Target, a DUF2141 domain-containing protein from Alloprevotella: MKKFLFVLICSAWFGLNQMKAQSLTVHIQGIEQDKGKVFVALFNSQETWLKQSFKSLEQDVTGATCTVTFSDLPKGEYAIAIFHDENGNGTMDFGKMGIPIEKFGFSNDAKCVMGPPAFEDAKIVFEKDAESTINLQKVEL

Starting binder, a nanobody (VHH): QLQLVESGGGLVQAGGSMRLSCAASRNVYAFTMGWHRQAPGKQRELVAKILFDFTDYADSVKGRFTISRDNTKNTVYLQMNSLKVEDTAVYYCAAFLLGSGRLYWGQGTQVTVSS

The predicted pose of the binder on its target:
Amino acid sequence: MKKFLFVLICSAWFGLNQMKAQSLTVHIQGIEQDKGKVFVALFNSQETWLKQSFKSLEQDVTGATCTVTFSDLPKGEYAIAIFHDENGNGTMDFGKMGIPIEKFGFSNDAKCVMGPPAFEDAKIVFEKDAESTINLQKVEL
Amino acid sequence: QLQLVESGGGLVQAGGSMRLSCAASRNVYAFTMGWHRQAPGKQRELVAKILFDFTDYADSVKGRFTISRDNTKNTVYLQMNSLKVEDTAVYYCAAFLLGSGRLYWGQGTQVTVSS
């Protein structure tokens, strides 16, 4: 009786641990204006890096920080690109004819040198529940 | 270097529809792609933009215009419905690479809406 009960408990415990969904929580910092939306694109390969996202999320800005969560992620390699659109109507940073320059960020706070970083510099190896903090930046002109 | 070529402009009656195309020389998923327009005697204005899968519109075109992208063709579209005489302008495709300070423009395409 006690040996069978112990085996059942171990089997149930192992089964419950295998049922848990895995998620990546992204903490976004460096939001300067309390308005607009933050857009978060998740990429799952070097081949698709900055060409086609695997998943994407958006979140209304309510403060200097923002948190989004990607749920039910398979194990693998990922990279993140984020931008903050402060004005949904495209307020311009290049004077009267420009497209607005959004604040942006990449996983690992990967640096931009004349454009976005390589996938390898932004890469996150995801195996279980994880958190990533990304600080938004502006383009240096 | 990124090249942008607009097409699809022309003459259309008020209330009609028209689709503009912007063919890019490479994948533009990580670019903020925008349609701008400039009417005679007016400043150029942004009418629609797309970055990744996210879009936004000027209030004057919201509900009538739709921006979209086909990544397999490196092409951005502007579907313009319920056209008004006030939509008459030269329409420009623009691109801004995420994480850079480089802005690219097409040569423009004329849209003329007659009453």

The site combines hydrophobic strand residues of the target, including Phe43, Phe83, Phe104 and Phe106, with the Leu50–Ser53 loop and the acidic Asp85 and Glu102. At the start, the binder's CDR1 lies against that loop, CDR2 covers Phe83 and the acidic residues, and CDR3 reaches Phe104, Phe106 and Pro116. Numbering is sequential along each chain and follows no antibody scheme. All structures and outcomes are computed, not measured, and real binding may differ.

Tyr29→Arg appears highly detrimental to predicted binding. In the parent (the best design so far), this CDR1 tyrosine rests against target Phe43 and the Leu50–Ser53 loop and hydrogen-bonds to Ser53. With arginine, the binder cannot be placed reliably on the target. A flexible, charged side chain probably cannot reproduce the fit of the ring and its hydroxyl.

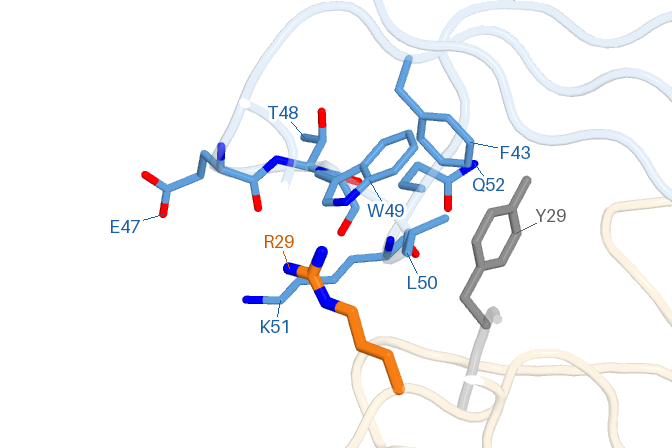
Tyr29→Arg overlaid on the parent's pose, with the old side chain gray, the new one orange and target residues, including Phe43, Leu50, Lys51 and Gln52, blue. Each close-up shows one of several predicted models, with close polar atoms joined by dashes; the description keeps to bonds found in a majority of the models.

With Tyr57→Ser, modelled binding improves, and this candidate becomes the parent. The CDR2 tyrosine only grazes target Asn89, and serine makes no persistent contact. Elsewhere, binder Leu46 replaces binder Leu103 against target Phe94. Removing a bulky, little-used ring may let the binder settle differently, although the local contacts do not explain the gain.

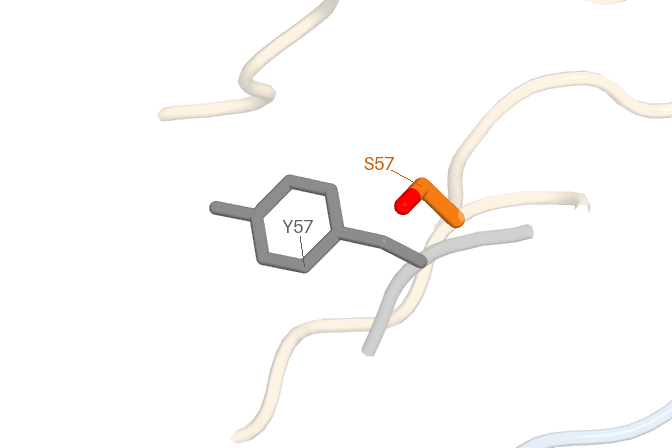
Tyr57→Ser, with no target residue near enough to be drawn.

The Leu98→Tyr candidate is predicted to underperform the parent. Both side chains pack from CDR3 against target Phe104 and Phe106, so the larger residue finds no new partner. This nonpolar patch may accommodate leucine more readily than a rigid ring with a polar tip.

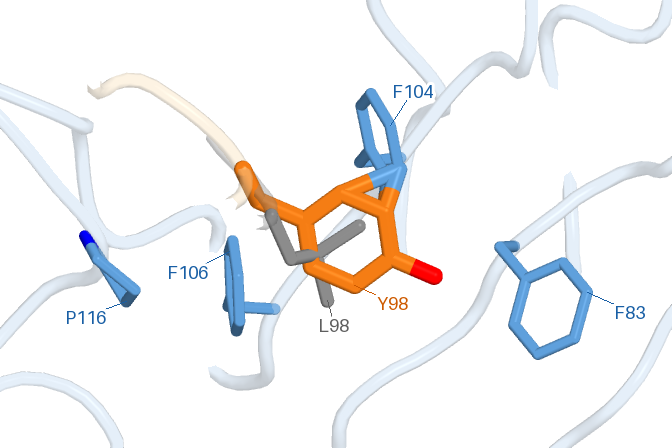
Leu98→Tyr beside target Phe83, Phe104, Phe106 and Pro116.

Ala30→Ser produces looser computed binding than the parent. Either CDR1 residue contacts target Leu50, but serine brings a hydroxyl to a hydrophobic neighbour without gaining a hydrogen bond to the target. The cost of shedding its water may therefore go unpaid.

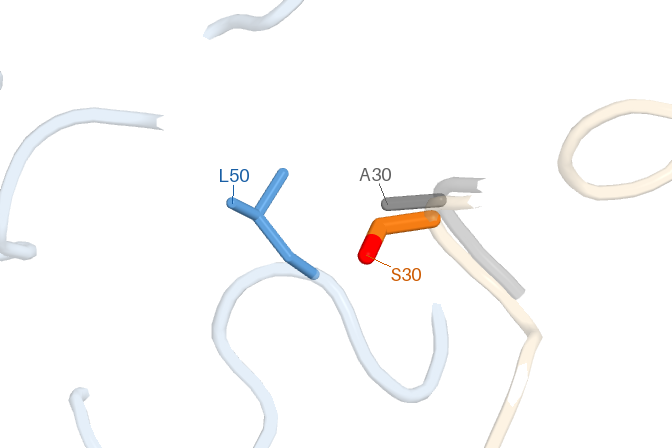
Ala30→Ser next to target Leu50.

The Tyr29→Val variant is expected to lose much of its affinity. Valine keeps none of the tyrosine's contacts, the binder shifts, and its Asn27 and Ala30 leave target Lys51 and Leu50. Binder Asp53 now meets target Gln52 and Ser53, evidently without compensating. A short, branched side chain seems unable to hold CDR1 against the loop.

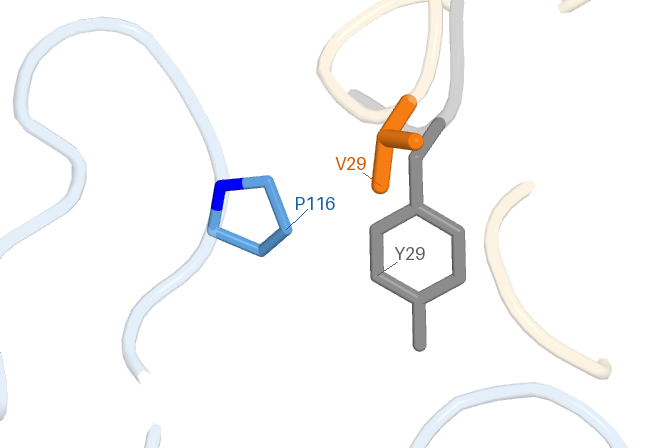
Tyr29→Val near target Pro116, with the parent overlaid on the new pose.

Gly99→Asp appears detrimental to modelled binding. The CDR3 glycine lightly brushes target Phe104, Cys112, Gly115 and Val139, whereas aspartate packs against Cys112. A carboxylate with no salt bridge is probably ill suited to these largely nonpolar surroundings.

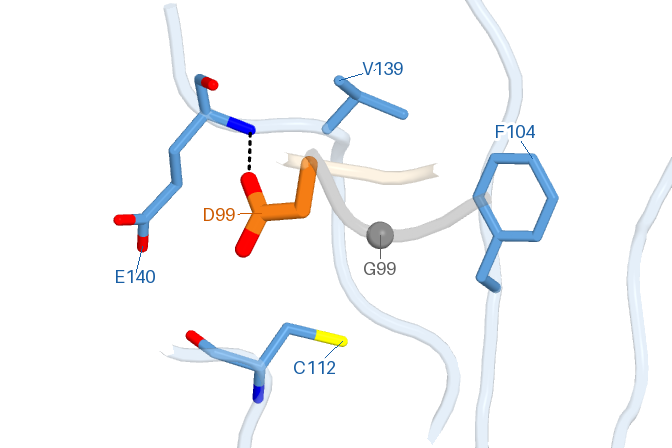
Gly99→Asp among target Phe104, Cys112, Val139 and Glu140.

With Phe96→Val, predicted binding gets better, and the mutation joins Ser57 in the parent. The CDR3 phenylalanine lies against target Ile99 and Val139; valine has no lasting target contact, while binder Leu103 gains one with target Gly98. The ring may have crowded this edge of the interface, which would explain how giving up contacts can help.

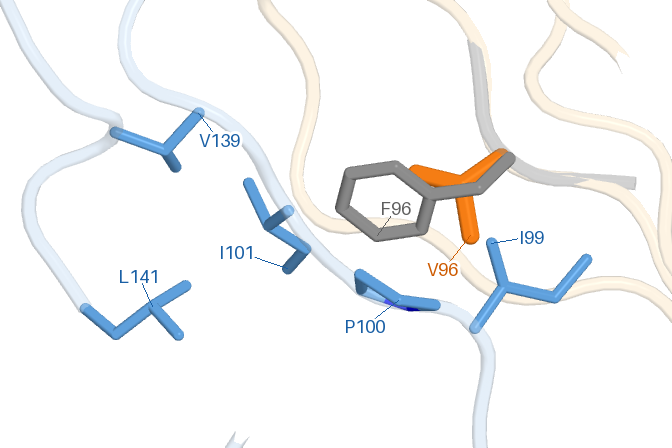
Phe96→Val with target Ile99, Pro100, Ile101, Val139 and Leu141.

Against this new parent, Gly99→Asn is predicted to fall far short. Asparagine presses on target Phe104 and Cys112, which glycine only skims, but the pose moves and binder Leu103 loses target Gly98. Since both aspartate and its neutral counterpart fare poorly, limited room or a need for glycine's backbone flexibility is a likelier cause than charge alone.

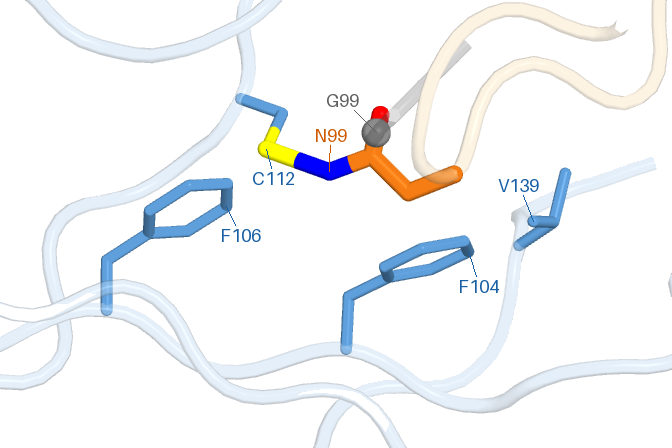
Gly99→Asn among target Phe104, Phe106, Cys112 and Val139.

Tyr29→Ile produces much looser computed binding. Isoleucine still touches target Leu50 and Lys51 but gives up Phe43, Gln52 and the hydrogen bonding to Ser53. The binder repositions, and its Asn27 and Ala30 again lose their packing. Hydrophobicity alone seems insufficient here.

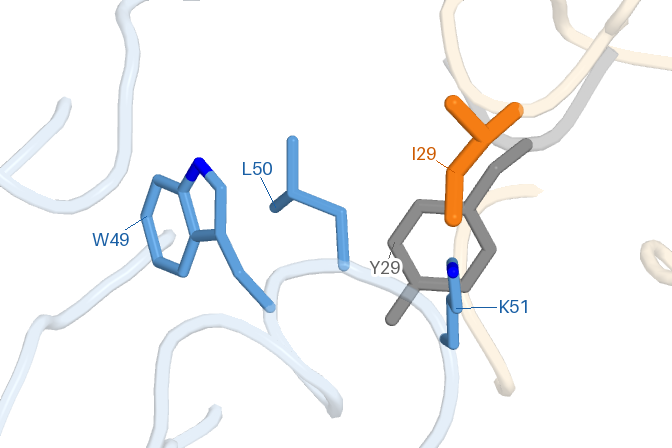
Tyr29→Ile near target Trp49, Leu50 and Lys51, with the parent overlaid on the new pose.

The Lys49→His variant suffers a large loss of predicted affinity. The CDR2 lysine forms a salt bridge with target Asp85. Histidine instead lies along target Gly90, Thr91 and Met92, hydrogen-bonding to the Gly90 backbone, while binder Phe52 and Phe54 both lose target Phe83. Shorter and mostly uncharged, histidine probably cannot replace the ion pair, which may also position the CDR2 rings.

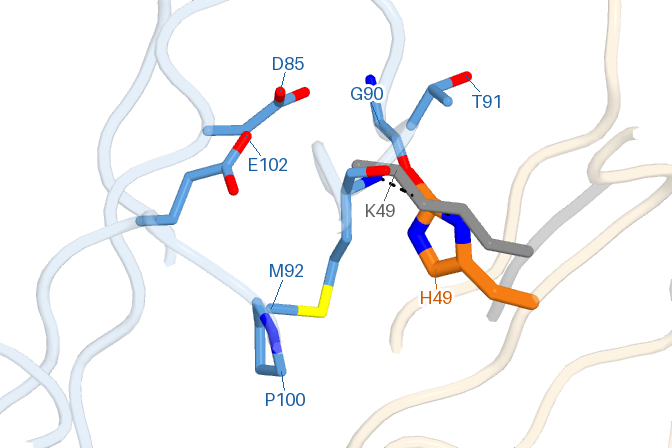
Lys49→His with target Asp85, Gly90, Thr91, Met92 and Glu102.

Ser100→Gly appears essentially inconsequential for modelled binding, and the parent is retained. The CDR3 serine makes only glancing contact with target Gly115 and Val139, as glycine does with target Pro100. The hydroxyl apparently contributes little.

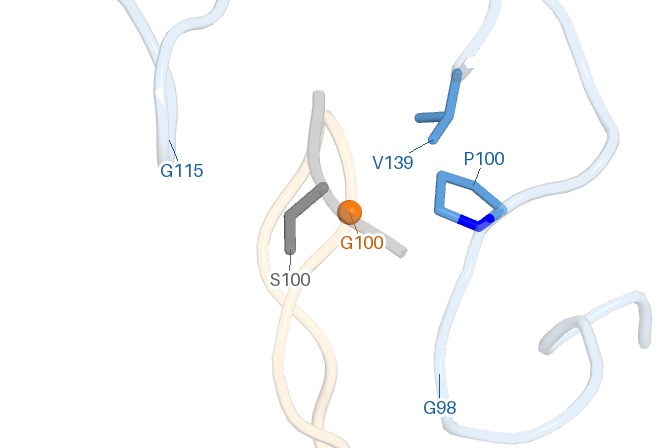
Ser100→Gly near target Gly98, Pro100, Gly115 and Val139.

With Ser100→Asn, predicted binding gets worse. Unlike serine, asparagine packs against target Met114 and Gly115 and hydrogen-bonds to the Met114 backbone. These added contacts do not explain the decline, although the tolerance of glycine suggests that the position prefers small residues.

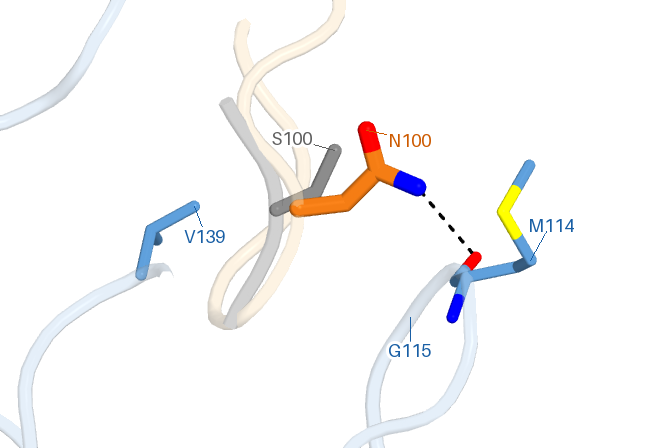
Ser100→Asn beside target Met114, Gly115 and Val139.

The Ala94→Ile candidate is computed to underperform the parent by a wide margin. Neither residue, at the base of CDR3, holds a contact with the target, but binder Leu103 moves from target Gly98 to Ile99. The effect is presumably indirect, with the added bulk perhaps disturbing the shape of CDR3.

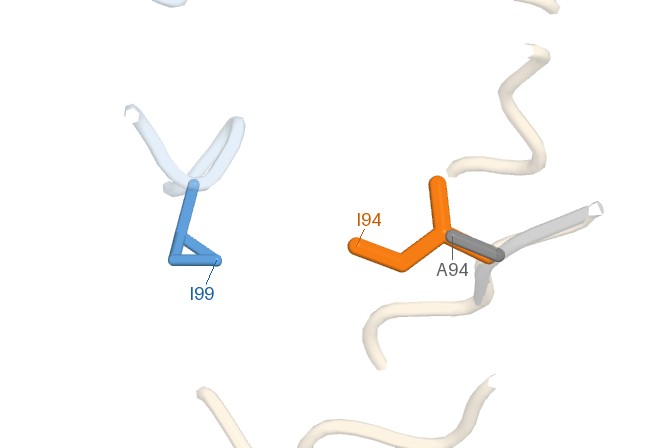
Ala94→Ile with target Ile99.

Tyr29→Met produces far weaker predicted binding than the parent. In a shifted pose, methionine touches target Leu50 and Pro116, the hydrogen bonding to Ser53 disappears, and binder Asn27 and Ala30 come off the loop. Together with arginine, valine and isoleucine, this points to a need for tyrosine's ring, its hydroxyl or both.

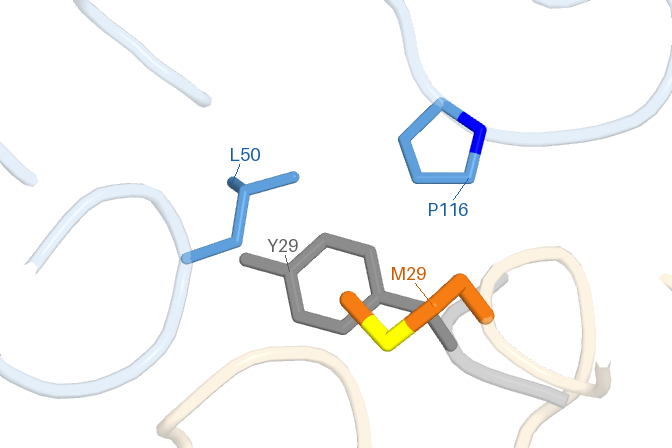
Tyr29→Met near target Leu50 and Pro116, with the parent overlaid on the new pose.

The Leu51→Ile variant is expected to lose affinity. This CDR2 position still contacts target Phe83, and binder Leu98 now reaches it too, but binder Phe52 and Phe54 no longer do. Branching closer to the backbone may upset the aromatic packing around that target residue.

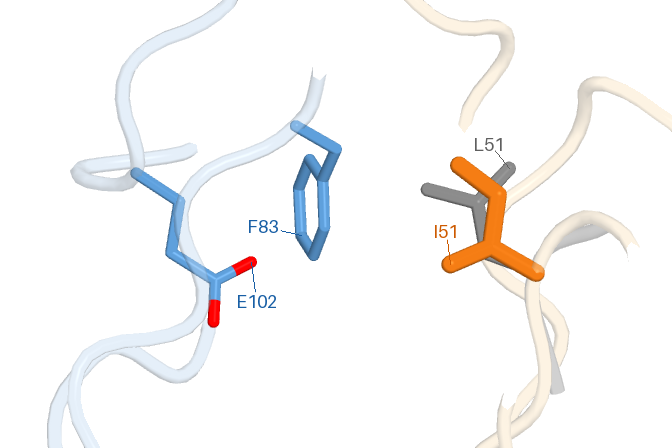
Leu51→Ile beside target Phe83 and Glu102.

The best design overall carries Tyr57→Ser + Phe96→Val. It is predicted to bind far better than the starting nanobody, and its interface is modelled with confidence.

Final sequence: QLQLVESGGGLVQAGGSMRLSCAASRNVYAFTMGWHRQAPGKQRELVAKILFDFTDSADSVKGRFTISRDNTKNTVYLQMNSLKVEDTAVYYCAAVLLGSGRLYWGQGTQVTVSS

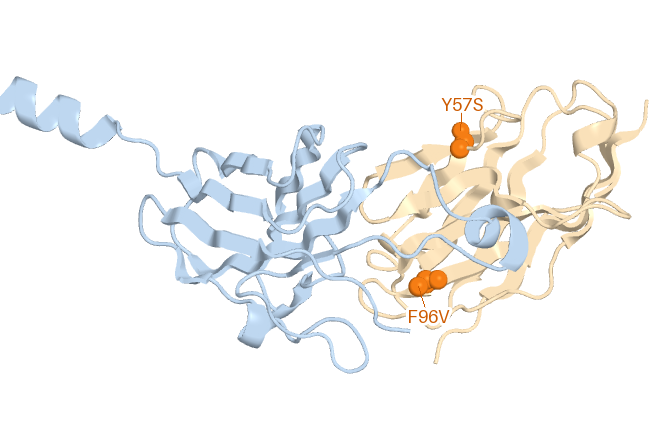
The final complex, with the target pale blue, the binder pale orange and the side chains of binder Ser57 and Val96 as orange spheres.

The predictions favor a binder that engages this target through all three CDRs. In CDR1, Tyr29 provides a ring and hydrogen bonding for target Phe43 and the Leu50–Ser53 loop, supported by a small, nonpolar Ala30. In CDR2, a positively charged Lys49 pairs with target Asp85, while hydrophobic Leu51, Phe52 and Phe54 gather around target Phe83. In CDR3, Leu97 meets target Pro116 and Leu98 covers target Phe104 and Phe106. The roles of binder positions 52, 54 and 97 rest on contacts alone, as none is mutated.

Around these anchors, the predictions favor small binder residues: serine at 57, alanine at 94, valine at 96, glycine at 99, and serine or glycine at 100. They argue against replacing Tyr29 or Lys49, adding a hydroxyl at 30, putting isoleucine at 51, or enlarging positions 94 and 98–100, even where the larger side chain makes new contacts.